Mutating a minibinder against a flavodoxin domain-containing protein

The target is a flavodoxin domain-containing protein, or possibly one domain of it: MIILVGYVSIEGQSKKIAETIAAQIEKGGDRAVLFNVVTGAEYGVDHPEAVILCAPIHAGRYPAPFVDFVERERDWLKSVPSAFVSVSLFIRSEFAEEREEAMHFPDALMAQTGWTPGMVHHAAGALRYTEYDFFKRWMAKRLAEREGAPTDVKQIHEFTDWPALEGFTKQFLAAAKA

The starting minibinder is: SVKERIKELFKSFKFFFEAVLENNGLGINDDMLKAMKDFRDFLNNTDDEKEIKKRFAEFMEQMLDLLVKALKEKRKQ

All structures here are computer models, and every effect on binding is predicted from them rather than measured.

What does Leu9Ile + Met60Ile, in the binder's first and third helices, do? Prediction: the mutant ranks lower than the starting design. Leu9 only grazes target Glu131 and Phe135, while Met60 rests against target Phe135 and Trp138. The mutant cannot be placed reliably on the target. Flexible methionine may fit those rings better than branched isoleucine, but either mutation could be responsible.

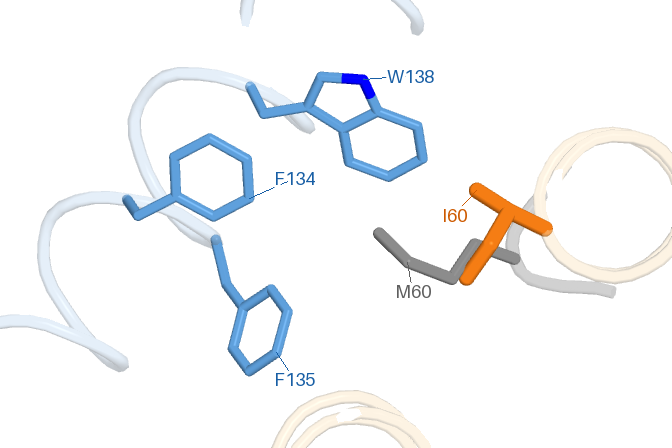
Met60Ile near target Phe134, Phe135 and Trp138, with the old side chain gray, the new one orange and target residues blue. Dashes in these pictures mark polar contacts in a single prediction; the text follows the consensus of the predictions, so the two can differ.

How does Phe15Asn + Leu64Ala, in the same helices, fare? Prediction: it underperforms badly in silico, with no dependable bound structure. Phe15 normally lies against target Leu89 and Phe159, and Leu64 nestles among target Trp138, Met139, Arg142, Leu143 and Arg146. Polar asparagine and tiny alanine probably leave both patches poorly covered.

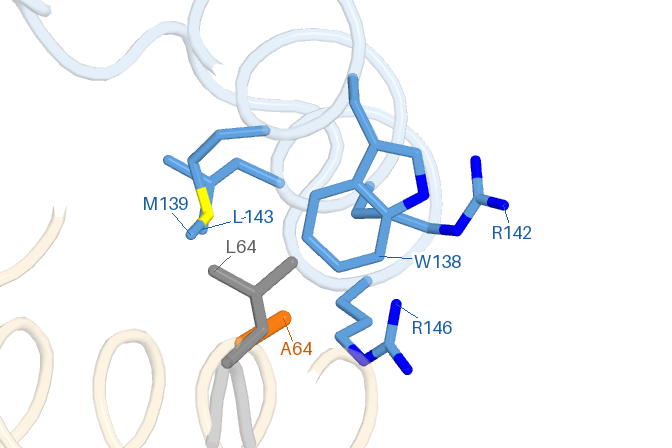
Leu64Ala beside target Trp138, Met139, Arg142, Leu143 and Arg146.

What about Phe16Ile alone, in the first helix? Prediction: it is expected to reduce affinity. The original ring sits among target Leu127, Tyr132, Phe135, Lys136, Met139 and Gln155, and the mutant's placement is uncertain. Isoleucine is also hydrophobic, so the pocket seems to need the size and flat shape of a ring.

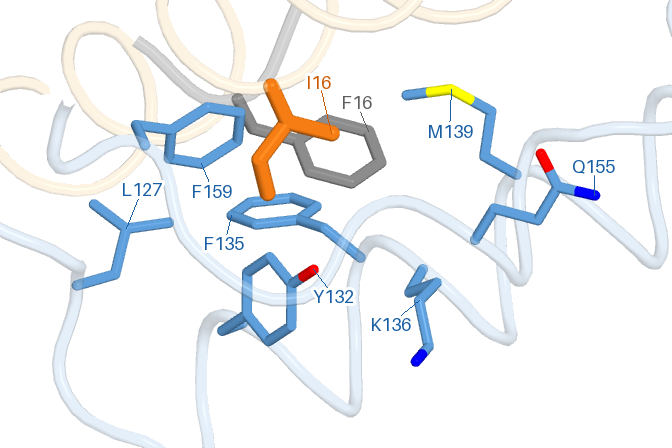
Phe16Ile amid target Leu127, Tyr132, Phe135, Met139 and Gln155.

What follows from Phe13Arg + Phe15Gln, both in the first helix? Prediction: the mutant ranks lower and yields no trustworthy complex. It gives up the Phe13 ring against target Phe135 and Trp138, and the Phe15 ring against target Leu89 and Phe159. Charged or polar groups are plausibly poor partners for these oily surfaces, though the two effects cannot be separated.

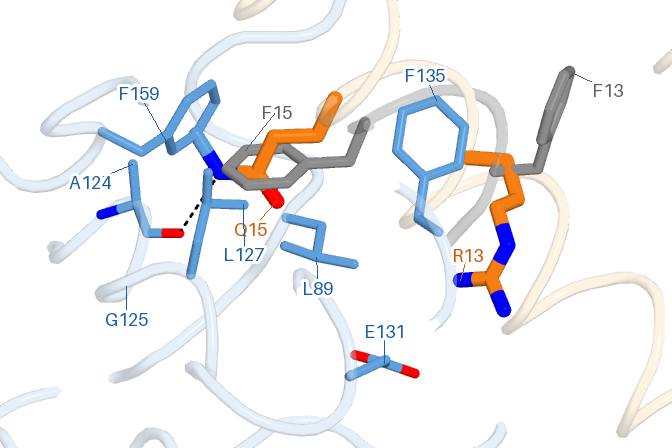
Phe13Arg and Phe15Gln with target Leu89, Glu131, Phe135 and Phe159.

And Arg40His + Met60Phe, in the second and third helices? Prediction: the pair is expected to diminish binding, and its position on the target is unresolved. Histidine, shorter and mostly neutral, is unlikely to keep the Arg40 salt bridge to target Glu97. Phenylalanine may crowd target Phe135 and Trp138, although neither replacement for Met60 is tested alone.

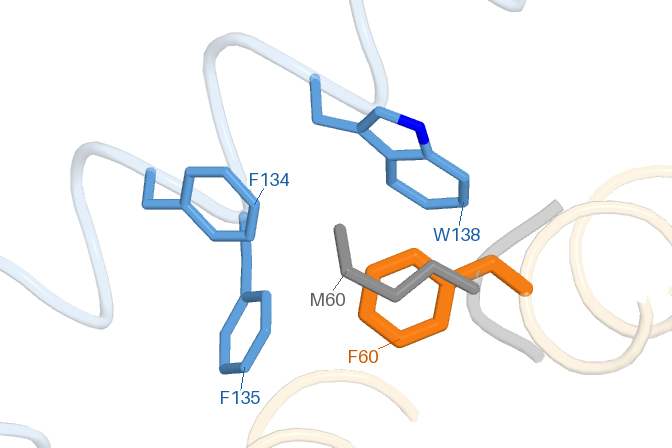
Met60Phe next to target Phe134, Phe135 and Trp138.

What happens with Asn23Ser, late in the first helix? Prediction: the ranking hardly moves, so the starting sequence remains the working design. Asparagine touches Lys154 and Ile156 in a target loop, and the shorter serine keeps only Lys154. The lost contact appears dispensable.

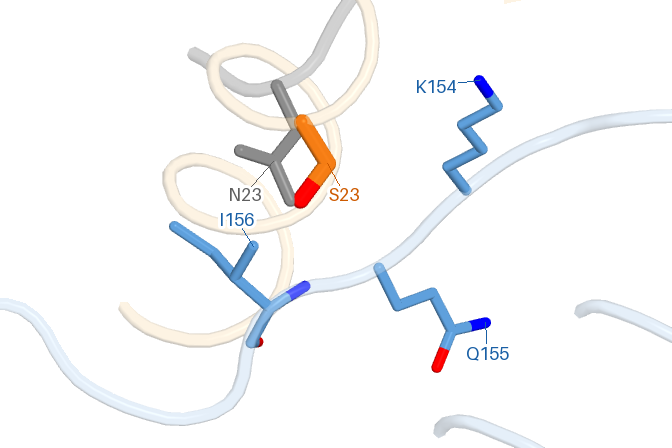
Asn23Ser by target Lys154, Gln155 and Ile156.

What of Glu22Leu, next door? Prediction: it performs on a par with the working design in silico and is set aside. A salt bridge to target Arg92 gives way to a glancing contact. Water may compete for this charge pair, leaving it little net value.

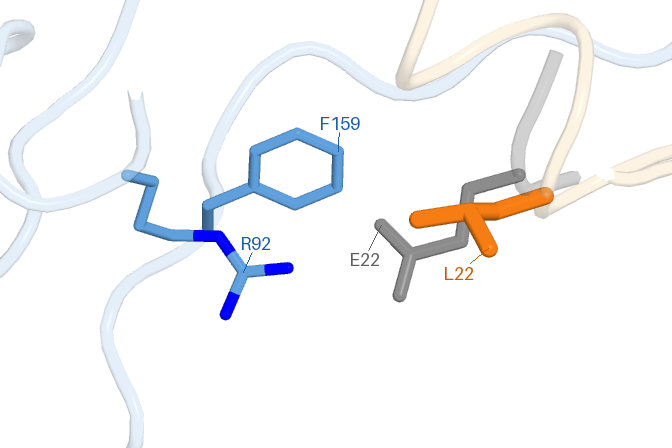
Glu22Leu with target Arg92 and Phe159.

How does Ser12Leu, midway along the first helix, compare? Prediction: no clear change in affinity is expected, and serine stays. Serine hydrogen-bonds to target Glu131 and touches Phe135. Leucine cannot form that bond, but contacts both residues and reaches target Leu127. Elsewhere, binder Lys11 meets target Glu98 and the Glu22 salt bridge disappears. The gains and losses may cancel.

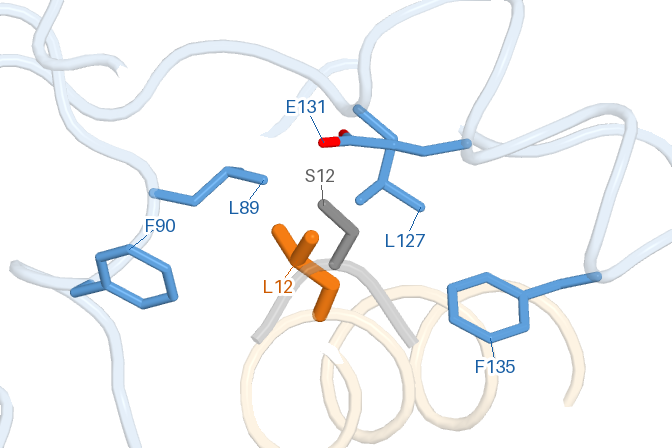
Ser12Leu among target Leu127, Glu131 and Phe135.

What does Met36Thr do in the second helix? Prediction: it ranks about level and is not kept. Threonine still meets target Phe95, suggesting that a long side chain is unnecessary here. Binder Lys37 loses that ring, while Lys11 pairs with target Glu101 and Glu18 hydrogen-bonds to target Ser93, to no net effect.

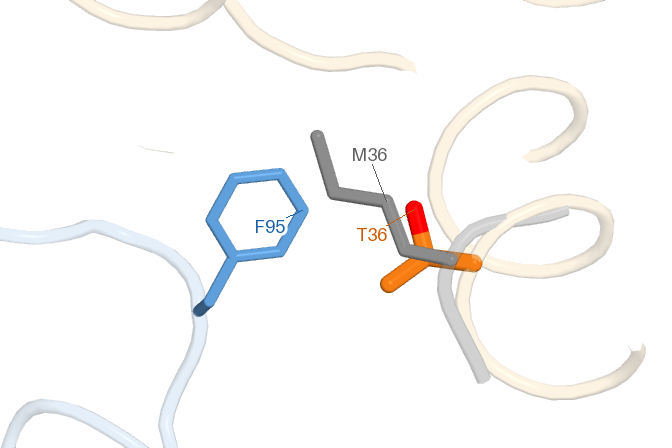
Met36Thr beside target Phe95.

What about Lys11Leu + Asn23Ser, both in the first helix? Prediction: binding is expected to stay much the same, and neither is adopted. Leucine keeps lysine's contact with target Phe90 and adds Leu89 and Ser93, while serine this time touches both target Lys154 and Ile156. Broader contact does not guarantee a higher rank.

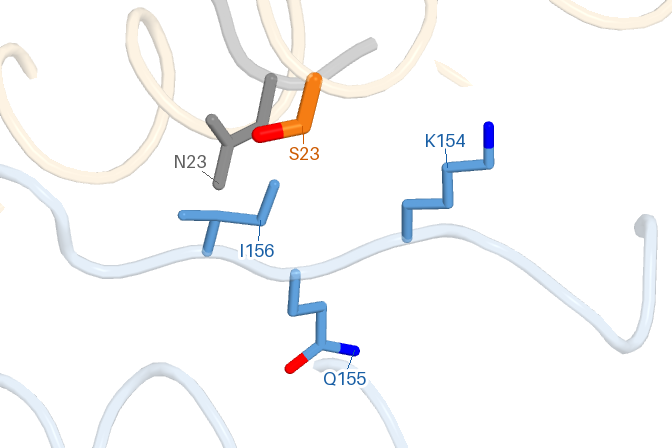
Asn23Ser alongside target Lys154, Gln155 and Ile156.

How does the third helix take Glu61Thr? Prediction: the mutant roughly matches the working design in silico and goes no further. Salt bridges to target Arg142 and Arg146 vanish, and threonine merely brushes target Trp138 and Arg146. Binder Asp65 still pairs with Arg146, which may cushion the loss.

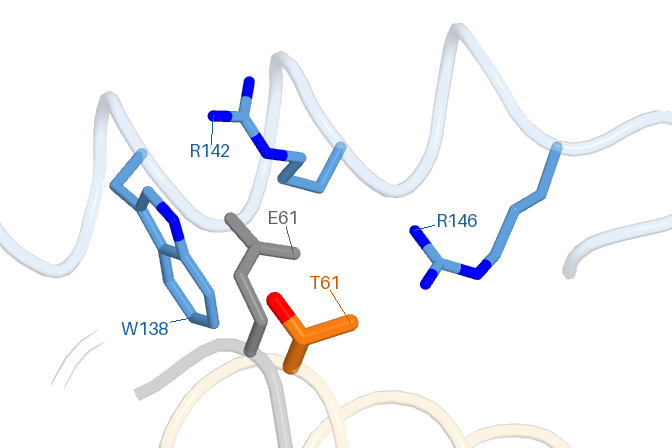
Glu61Thr near target Trp138, Arg142 and Arg146.

What comes of Leu33His + Lys72His, in the second and third helices? Prediction: the rank is essentially unchanged, as is the working design. His33 takes over leucine's contact with target Phe95. Where Lys72 lies against target Gly148, His72 only skims it and Glu147. Binder Ile28, Lys37 and Val68 also lose contacts, so these outlying interactions seem to matter little.

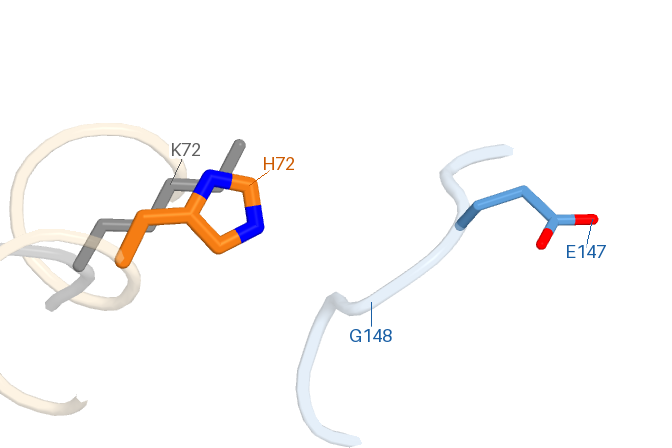
Lys72His by target Glu147 and Gly148.

And Phe16Tyr + Met36Leu, in the first and second helices? Prediction: little effect on affinity is expected, and both are left behind. Tyrosine fills much the same target pocket, trading Lys136 for Ile156 and adding a hydrogen bond to Gln155. Leu36 scarcely reaches target Phe95. Set beside Phe16Ile, this suggests that the ring is what counts at position 16.

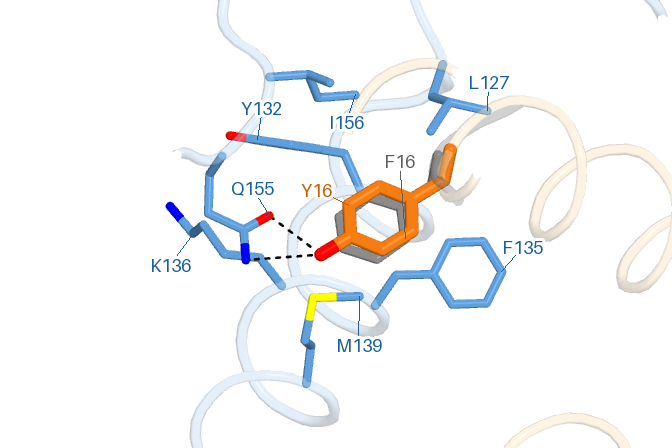
Phe16Tyr amid target Tyr132, Phe135, Met139, Gln155 and Ile156.

What does Lys11Val do in the first helix? Prediction: it ranks higher and becomes the working design. Valine contacts target Phe90, just as lysine does. Binder Lys14 gains a hydrogen bond to target Ser93, and Lys72 one to the backbone of target Glu147. Since leucine, paired with Asn23Ser, brings no gain, valine's compact shape may matter more than losing the charge. The contacts do not fully explain the result.

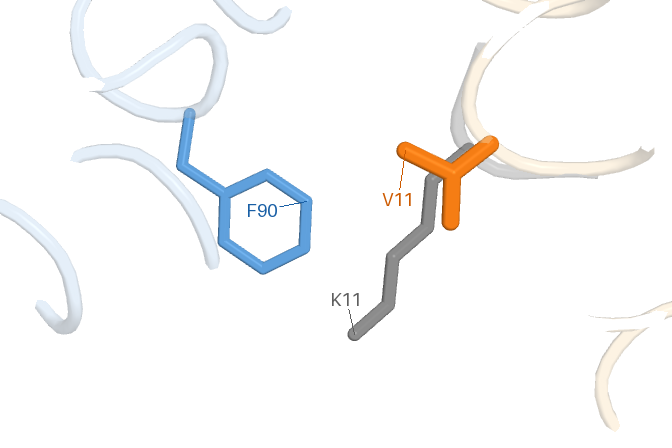
Lys11Val next to target Phe90.

What happens on adding Lys14Arg + Leu71Arg, in the first and third helices? Prediction: the pair is expected to enhance affinity, and both join Val11 in the working design. Arg14 keeps lysine's contacts with target Ser93, Phe95 and Glu98 and adds a salt bridge to Glu94, as its broad charged tip can serve several partners. Arg71 exchanges contact with target Pro150 for a salt bridge to Glu147. Binder Glu8 also pairs with target Arg128, while the Glu22 bridge is lost. Better charge matching is a likely cause, but neither arginine can claim the credit alone.

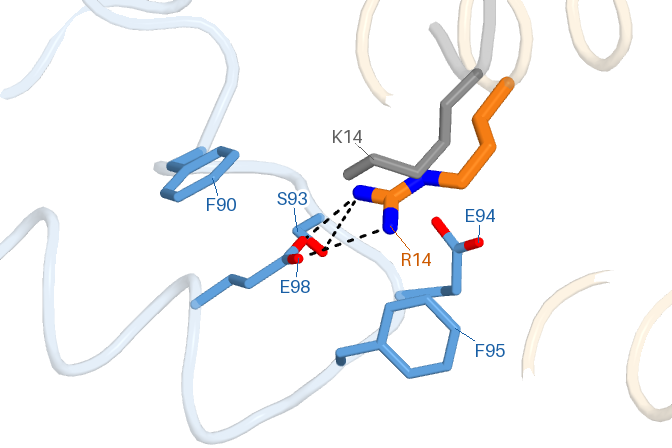
Lys14Arg with target Ser93, Glu94, Phe95 and Glu98.

How does Phe17Asp + Leu64Trp, in those same helices, compare? Prediction: it ranks far lower and is discarded. Phe17 lies against target Met139, whereas aspartate makes no lasting contact. Trp64 stays among target Trp138, Arg142 and Leu143, adding Met139 and Ala149 but losing Arg146. Nearby, binder Leu67 comes away from target Met139 and Leu143, and Glu61 loses its bridge to target Arg146. The bulky ring may pry the third helix outward, though the aspartate could be equally costly.

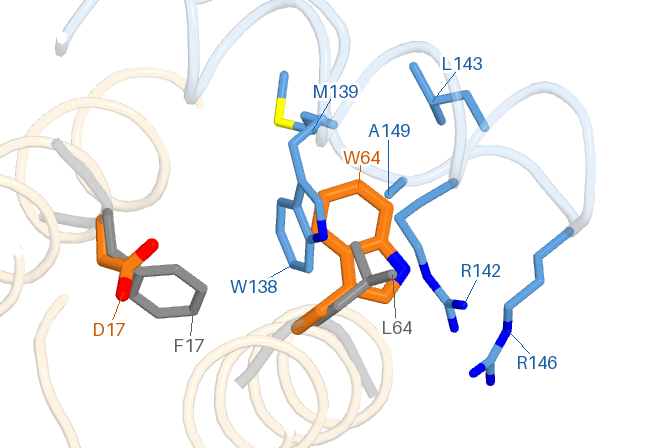
Leu64Trp and Phe17Asp around target Trp138, Met139, Arg142, Leu143 and Arg146.

What about the charge reversals Arg5Glu + Glu18Lys in the first helix? Prediction: the mutant outperforms the working design by a wide margin in silico, and both are kept. Glu18 sits close to target Glu94, like charge against like, and lysine turns that into a salt bridge. Arg5 has no stable contact, and Glu5 only grazes target Ala59. Binder Glu4 now meets Ala59 too, and Lys7 engages target Phe90 and Glu101. Relief of the repulsion is the most direct explanation, but neither mutation is isolated.

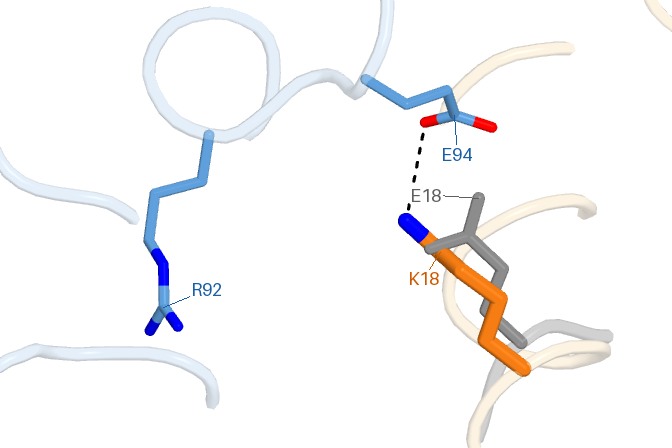
Glu18Lys beside target Arg92 and Glu94.

The best design ranks far above the start and has a confidently modelled interface. It carries Arg5Glu + Lys11Val + Lys14Arg + Glu18Lys + Leu71Arg: SVKEEIKELFVSFRFFFKAVLENNGLGINDDMLKAMKDFRDFLNNTDDEKEIKKRFAEFMEQMLDLLVKARKEKRKQ

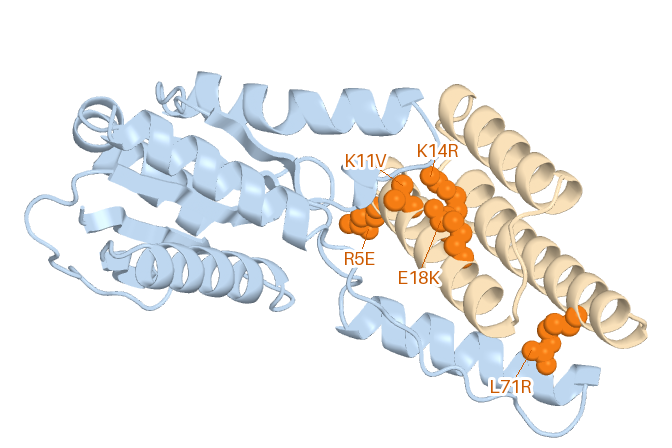
The final complex, with the target pale blue, the binder pale orange and the side chains changed from the start as orange spheres.

So what does this target want? The predictions favor a hydrophobic core built on the binder's first and third helices. The clearest case is an aromatic ring at binder position 16, in the pocket by target Tyr132, Phe135 and Met139. Paired mutations also support keeping Phe15 against target Leu89 and Phe159, and Phe13, Met60 and a medium-sized Leu64 on the target surface around Trp138. Compact valine is preferred at binder position 11, beside target Phe90.

Around that core, the predictions favor positive side chains facing the target's glutamates: Arg14 and Lys18 toward Glu94 and Glu98, Arg71 toward Glu147, and perhaps the original Arg40 toward Glu97. Binder positions 12, 22, 23, 33, 36, 61 and 72 tolerate the substitutions tried. The changes to avoid, as far as these mostly paired mutations show, are polar replacements for the first helix's interface rings, much smaller or larger residues at position 64, and a negative charge facing target Glu94.